# Nanobody variants against a Bacillota mRNA interferase

The target is an mRNA interferase from Bacillota: MMIKRGDVYYADLAGVKGSEQGGIRPVVVVQNDKGNRYSKTIIVAPISKKMSKPPIPTHVIFSNSALSYVSMILCEQLRTIDKSRLGQWICTLDKKTMEKIDHAIMVSLSL

The starting nanobody, numbered sequentially rather than by an antibody scheme, is: EVQLVESGGGLVQPGGSLRLSCAASGFTFSRHVMSWVRQAPGKGLEWIGRINVFGYTDYNPSLESLVTISRDNSKNTLYLQMNSLRAEDTATYYCARDKIGNIRSRSPDGLEVWGQGTTVTVSS

In silico complex, binder last:
């Protein structure tokens, strides 16, 4: 089984401070698939439950039945994690959602 | 139907080694975190360890030097290798699927879909 860009897993994001998204939560893989294959680490964006506050341009809203919530992908909180932090596969995001994530990452990194 | 079937148990002498197998069916094995648990006669359940979908393992610290968990996703099979077995390792050994979101708990409470177990007896 190969990890792919757009896959969503539970991950252990322990060891965070302040407003950083931590704990056991869903993450989406945003690293390219060559890196996903050959590196011990992956780059992810954490997923949280959608809040009542208006989202900012680096947030991507999506729904998937596997998560039971309307969810928000936090593309401003990109994180490199070791693959050992990954748990169960949840789903794979569709192309439309990944295009929104691509844009949100560009905003986040001023690209 | 979701099933887990353990095999490979039996009688082994102290100091010996044994590899247990767990055959999975009825679900997408490669998408799930899996655990091993044992129960010695008259004792409670003791979590041995788990293996994530990519083969990374987390072990009970008291057993870490004695066990190795592996998986073969192409065969839908989970393995437990045990070395340097002692009389206190006599137990029924179970494989189980971790509940969704359980990736850090070192307790049987986070597990679902248990097998029937295979018995290992370590005796002279």
């Amino acid at each position: 089984m190969m990890i792919k860009r757009g896959d969503v897993y539970y991950a252990d994001l322990a060891g965070v401070k302040g407003s950083e998204q931590g704990g056991i939560r869903p993450v989406v893989v945003v690293q390219n698939d060559k890196g996903n294959r050959y590196s011990k680490t992956i780059i992810v964006a954490p997923i949280s439950k959608k809040m009542s506050k208006p989202p900012i341009p680096t947030h991507v809203i999506f729904s998937n039945s596997a998560l039971s919530y309307v969810s928000m992908i936090l593309c401003e909180q990109l994180r490199t994690i070791d693959k050992s932090r990954l748990g169960q596969w949840i789903c794979t995001l569709d192309k439309k959602t990944m295009e929104k994530i691509d844009h949100a990452i560009m905003v986040s990194l001023s690209l | 139907e979701v099933q887990l079937v353990e095999s490979g148990g039996g009688l082994v002498q102290p100091g010996g080694s044994l590899r247990l197998s767990c055959a999975a069916s009825g679900f997408t094995f490669s998408r799930h975190v899996m655990s091993w648990v044992r129960q010695a006669p008259g004792k409670g359940l003791e979590w041995i360890g788990r293996i994530n979908v990519f083969g990374y393992t987390d072990y009970n610290p008291s057993l870490e030097s004695l066990v190795t968990i592996s998986r073969d996703n192409s065969k839908n099979t989970l393995y437990l290798q045990m070395n340097s077995l002692r009389a206190e390792d006599t137990a029924t050994y179970y494989c189980a699927r971790d509940k969704i979101g359980n990736i850090r708990s070192r307790s049987p409470d986070g597990l679902e879909v248990w097998g029937q177990g295979t018995t290992v007896t370590v005796s002279s």

All structures and binding effects here are computed, not measured.

## 1. R31D

With R31D in CDR1, predicted affinity falls. R31 lies against the target's M1 and W89, whereas the aspartate design cannot be placed reliably. A short, charged side chain is probably a poor cover for these nonpolar groups. The start remains the working design.

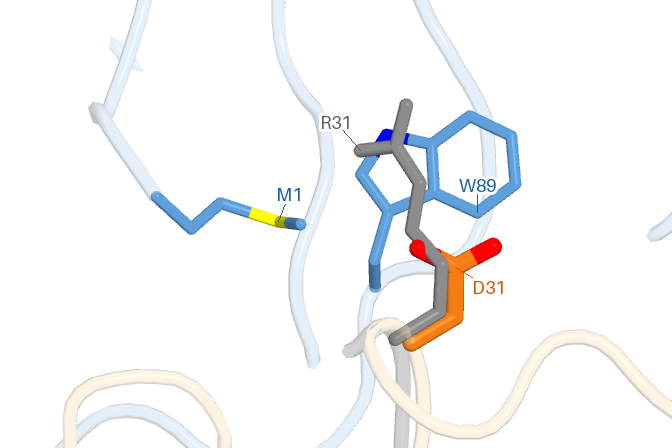
R31D is shown with the old side chain in gray, the new one in orange, and target M1 and W89 in blue. Only one of the repeated predictions is pictured each time, with dashes for its possible hydrogen bonds; the text goes by what most predictions agree on, which may be fewer bonds.

## 2. N102L

The CDR3 mutation N102L outperforms the start in silico and becomes the working design. Asparagine only grazes target Q88, while leucine settles against target Y10, A11, D12, I24 and G87, plausibly burying more nonpolar surface. Binder R31, V33 and I100 also gain backbone-mediated hydrogen bonds with target Q88, although binder I103 loses target A11 and D12.

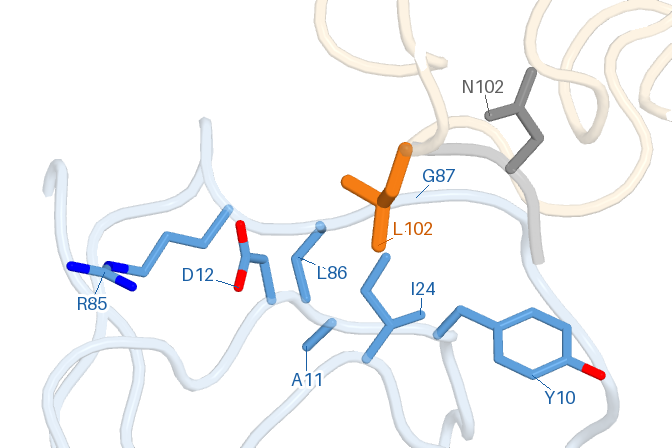
N102L is shown with target Y10, A11, D12, I24 and G87.

## 3. I100P

Predicted affinity falls with I100P in CDR3, so isoleucine stays. Proline keeps the contact with target Y10 and touches target Q88, but the backbone hydrogen bond to Q88 disappears, consistent with proline's lack of an amide hydrogen. The pose also shifts, and binder S30 and R31 leave target M1.

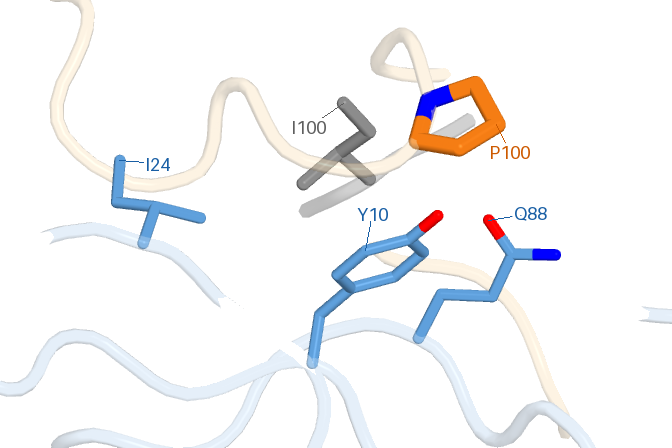
I100P appears beside target Y10, I24 and Q88.

## 4. R31T, G101A, L102D

Combining R31T, G101A and L102D underperforms badly in silico, and none is kept. No reliable pose emerges. The mutations shorten the side chain covering target M1 and W89, add a methyl near target G87 and Q88, and replace an interface leucine with a charge. Their effects cannot be separated here.

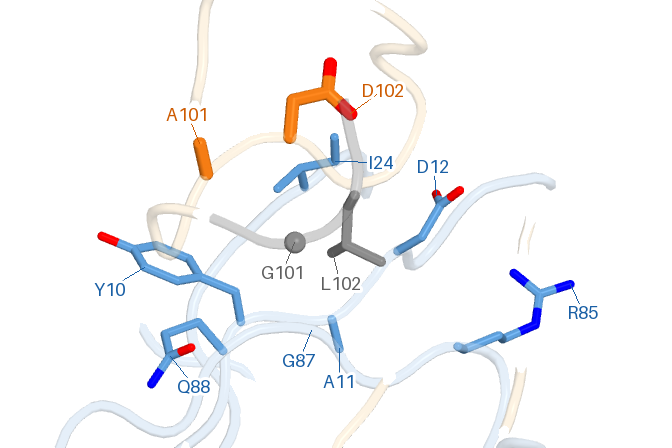
L102D and G101A are overlaid on the earlier pose, with target Y10, D12, I24, G87 and Q88.

## 5. R31H

R31H underperforms the working design in silico and is set aside. Histidine still meets target M1 and W89, and its backbone now bonds to that of W89. However, binder positions 31 and 33 lose their hydrogen bonds to target Q88, which may outweigh the gain.

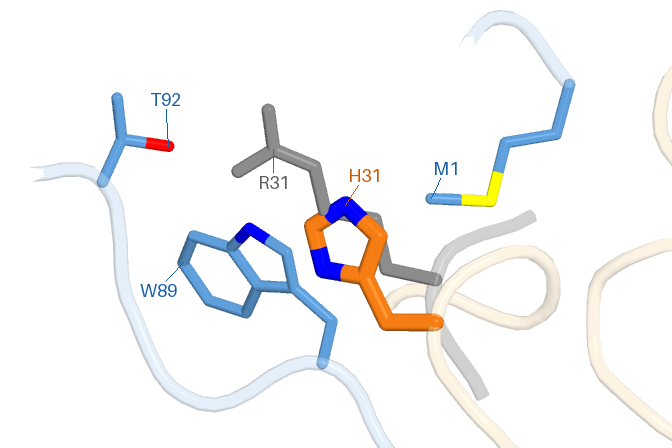
R31H is drawn with target M1, W89 and T92.

## 6. L102D

On its own, L102D makes predicted affinity fall sharply, so leucine stays. Aspartate abandons the target patch around Y10 and I24 and only brushes target Q88, whose hydrogen bonds rearrange. The starting asparagine sits similarly with a smaller penalty, so the negative charge probably adds a cost, perhaps through repulsion from target D12.

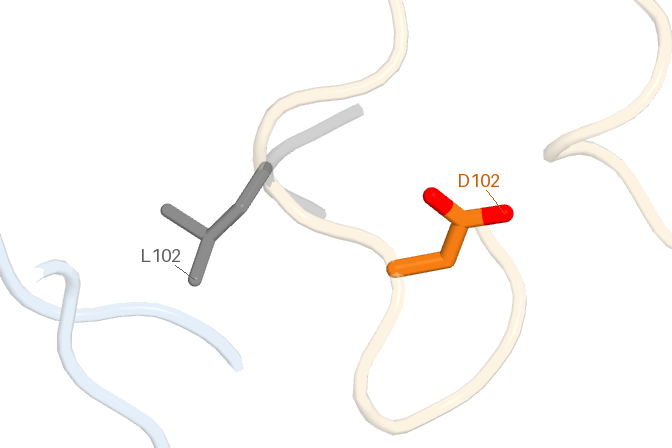
L102D is shown with the old binder overlaid on the new pose and no target residue close enough to draw.

## 7. R31H, F54Q, I100P

Predicted affinity rises when R31H, F54Q and I100P come together, and all three enter the working design. In CDR2, F54 rests against target I3, Y9 and L86; glutamine keeps I3, reaches target K83 and hydrogen-bonds to the backbone of target M1. The pose shifts, with binder H31 bonding to the backbone of target W89, P100 meeting target Y10 and Q88, and L102 leaving Y10.

R31H and I100P each underperform alone in silico, so either F54Q compensates or the mutations suit one another in the shifted pose.

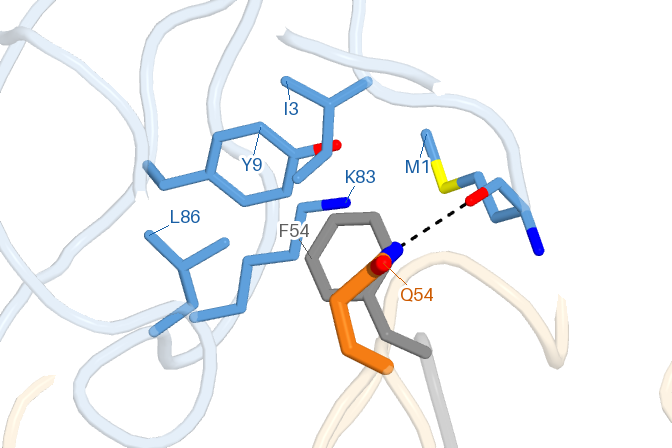
F54Q is shown among target M1, I3, Y9, K83 and L86.

## 8. R104D

The CDR3 charge reversal R104D underperforms in silico and is dropped. Arginine forms a salt bridge with target D12 and leans on target I24. Aspartate instead puts a negative charge beside D12, probably turning attraction into repulsion.

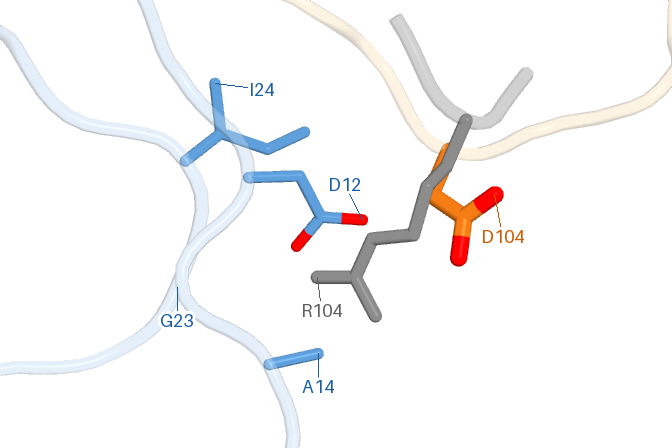
R104D appears with target D12, A14, G23 and I24.

## 9. N52S, Y56E, R104Y

With N52S, Y56E and R104Y, predicted affinity falls steeply, and the working design stands. The mutations alter N52's hydrogen-bonding group, remove Y56's ring from target K83 and S84, and eliminate the charge paired with target D12. With no dependable pose, no single mutation can be blamed.

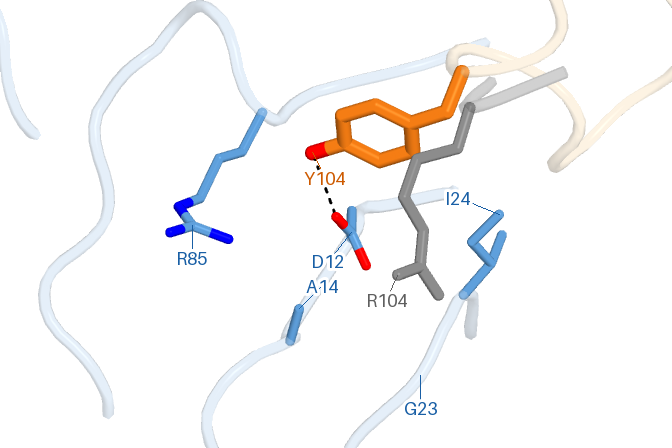
R104Y is drawn near target D12, A14, I24 and R85.

## 10. N52F

N52F in CDR2 underperforms by a wide margin in silico and is discarded. N52 hydrogen-bonds to the target backbone at K83, S84 and L86. A phenyl ring cannot make those bonds and is probably too bulky, and the design finds no convincing placement.

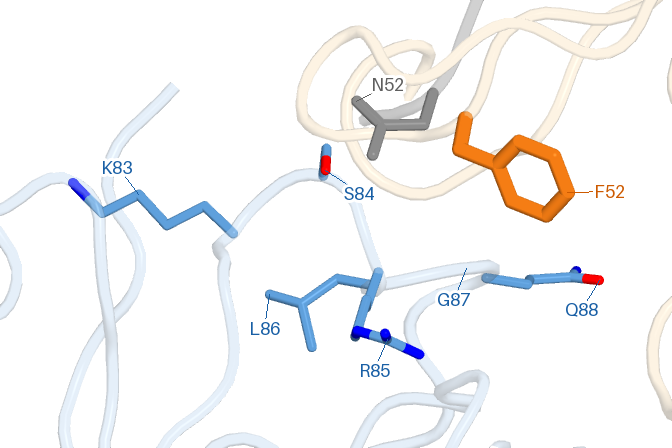
N52F is shown beside the target stretch from K83 to Q88.

## 11. N52K

Predicted affinity also falls with N52K, though less severely, and asparagine stays. Lysine keeps the bond to the backbone of target S84 but loses those to K83 and L86. A compact amide seems to match this backbone better than a long, flexible donor.

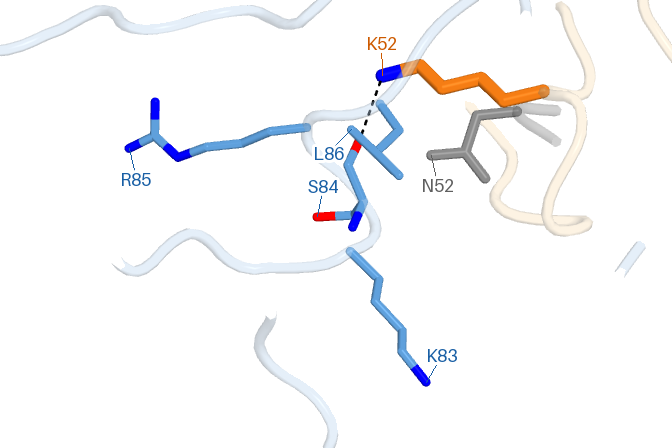
N52K appears with target K83, S84, R85 and L86.

## 12. V33L, Y56T, R104T

The design carrying V33L, Y56T and R104T underperforms heavily in silico and is not kept. Its pose is uncertain. Leucine may crowd target G87, where V33 sits, while the threonines remove the ring against target K83 and S84 and the charge facing target D12. Any of these could contribute.

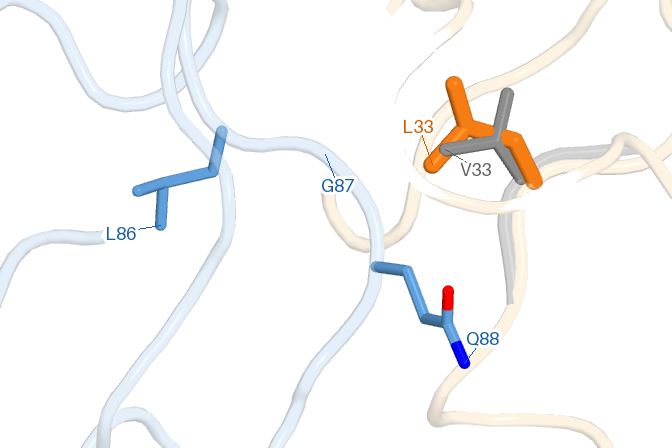
V33L is drawn with target L86, G87 and Q88.

## 13. S30E, H31R, N52K

Together, S30E, H31R and N52K bring a large fall in predicted affinity, leaving the working design unchanged. Binder positions 30 and 31 largely lose target M1, though R31 holds on to target W89. K52 again bonds only to target S84. The fall exceeds that for N52K alone, suggesting that one or both CDR1 mutations add a cost.

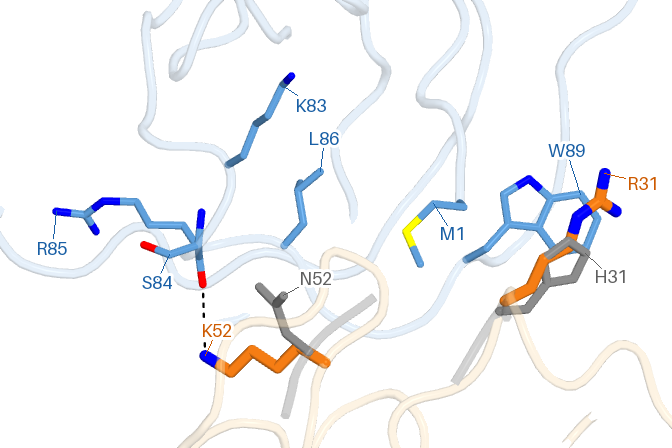
H31R and N52K are shown with target M1, K83, S84, L86 and W89.

## 14. L102N

Predicted affinity rises with the reversion L102N, which joins the working design. In the current pose, neither residue has a stable target contact, so leucine's earlier role is gone. Binder V53 gains target G87, while R104 loses target I24. These contacts do not clearly explain the rise, though a polar residue may better suit a position now away from the interface.

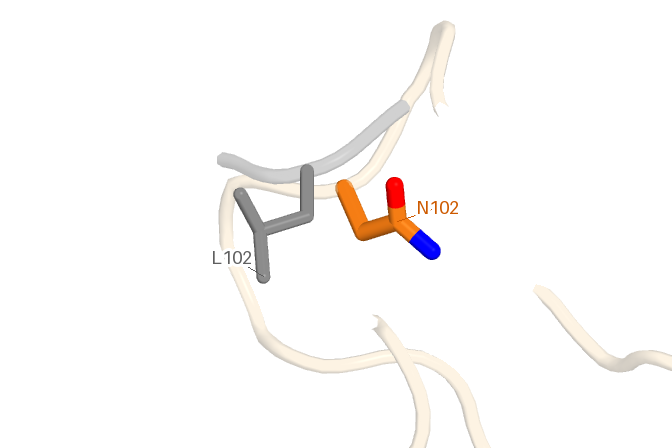
L102N is shown with no target residue near enough to draw.

## 15. Y56Q

Y56Q in CDR2 strongly underperforms in silico, so tyrosine stays. Glutamine still touches target K83 and S84 and even adds a hydrogen bond to the S84 backbone. The contacts do not account for the loss; the ring's broad, rigid surface may be what matters.

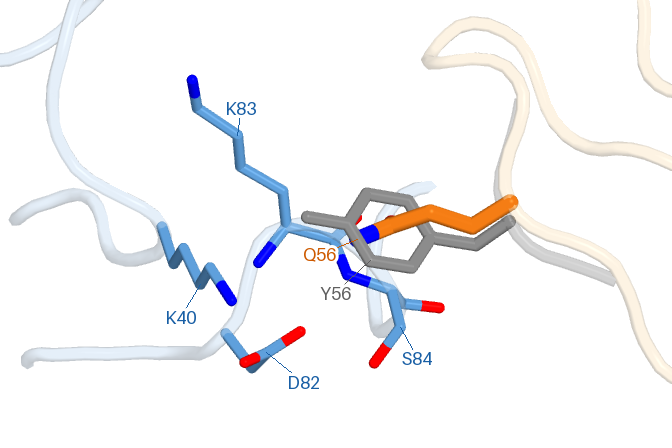
Y56Q appears beside target K40, D82, K83 and S84.

## 16. V33Y

Predicted affinity falls sharply with V33Y in CDR1, and valine is retained. V33 sits against target G87, where the absence of a side chain allows a close approach. Tyrosine probably cannot fit, and the design has no trustworthy pose.

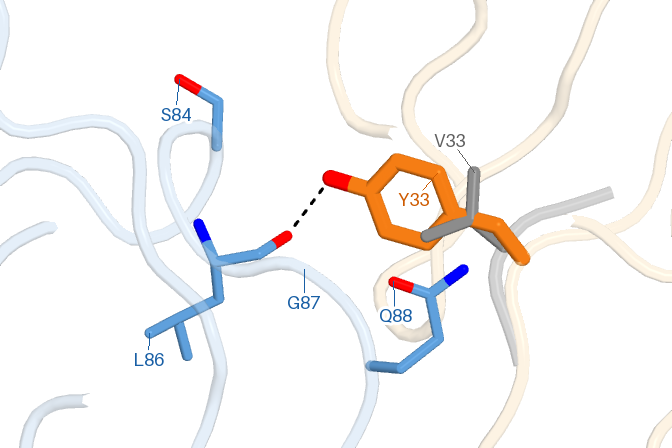
V33Y is drawn with target S84, L86, G87 and Q88.

## 17. Q54F

The reversion Q54F underperforms in silico, so glutamine stays. Phenylalanine keeps target I3 and regains Y9 and L86, but gives up the hydrogen bond to target M1. Binder V53 also loses target G87, and P100 loses target Y10. This isolates a predicted benefit of glutamine in this background, possibly from its bond to M1.

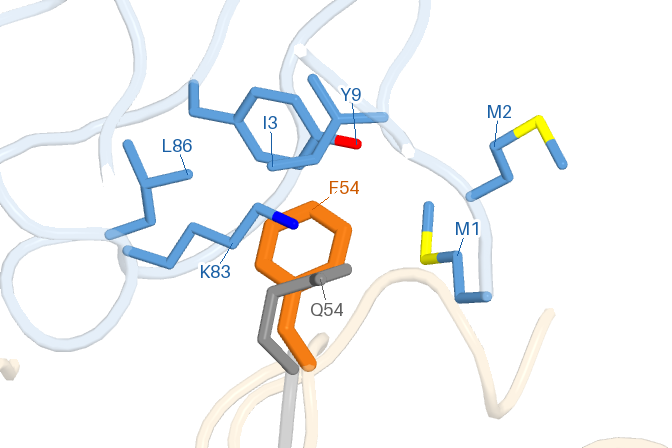
Q54F is shown among target M1, I3, Y9, K83 and L86.

## What the predictions favor

Design 14 is the best overall, differing from the start by R31H, F54Q and I100P. It far outperforms the start in silico, and its interface is predicted with moderate confidence.

Its sequence is: EVQLVESGGGLVQPGGSLRLSCAASGFTFSHHVMSWVRQAPGKGLEWIGRINVQGYTDYNPSLESLVTISRDNSKNTLYLQMNSLRAEDTATYYCARDKPGNIRSRSPDGLEVWGQGTTVTVSS

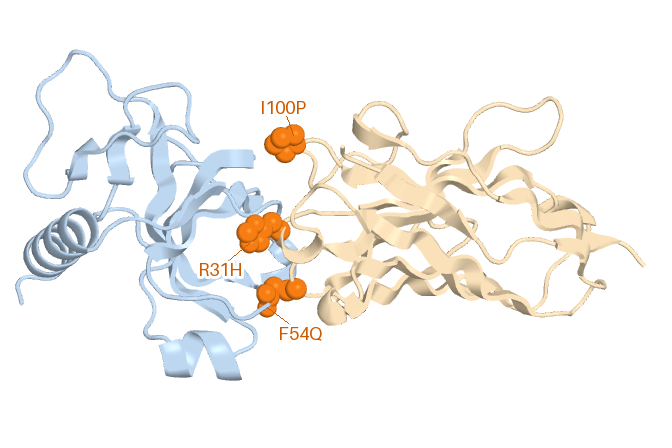
The final complex shows the target in pale blue, the binder in pale orange, and side chains that differ from the start as orange spheres.

In CDR2, the predictions favor amides that hydrogen-bond to the target backbone: N52 at target K83, S84 and L86, and Q54 at target M1. They also favor an aromatic Y56 over target K83 and S84, a small V33 against target G87, and a positive R104 opposite target D12. Binder I103 covers the target patch around Y10 and I24, though no alternative is tested.

Other preferences depend on context. H31 against target M1 and W89, and P100 against target Y10 and Q88, are favored only in combination with Q54. Binder position 102 does best with leucine while it reaches the target, and better with asparagine once it does not.

The predictions disfavor aspartate at binder positions 31, 102 and 104, bulky rings at 33 and 52, and loss of the ring at 56.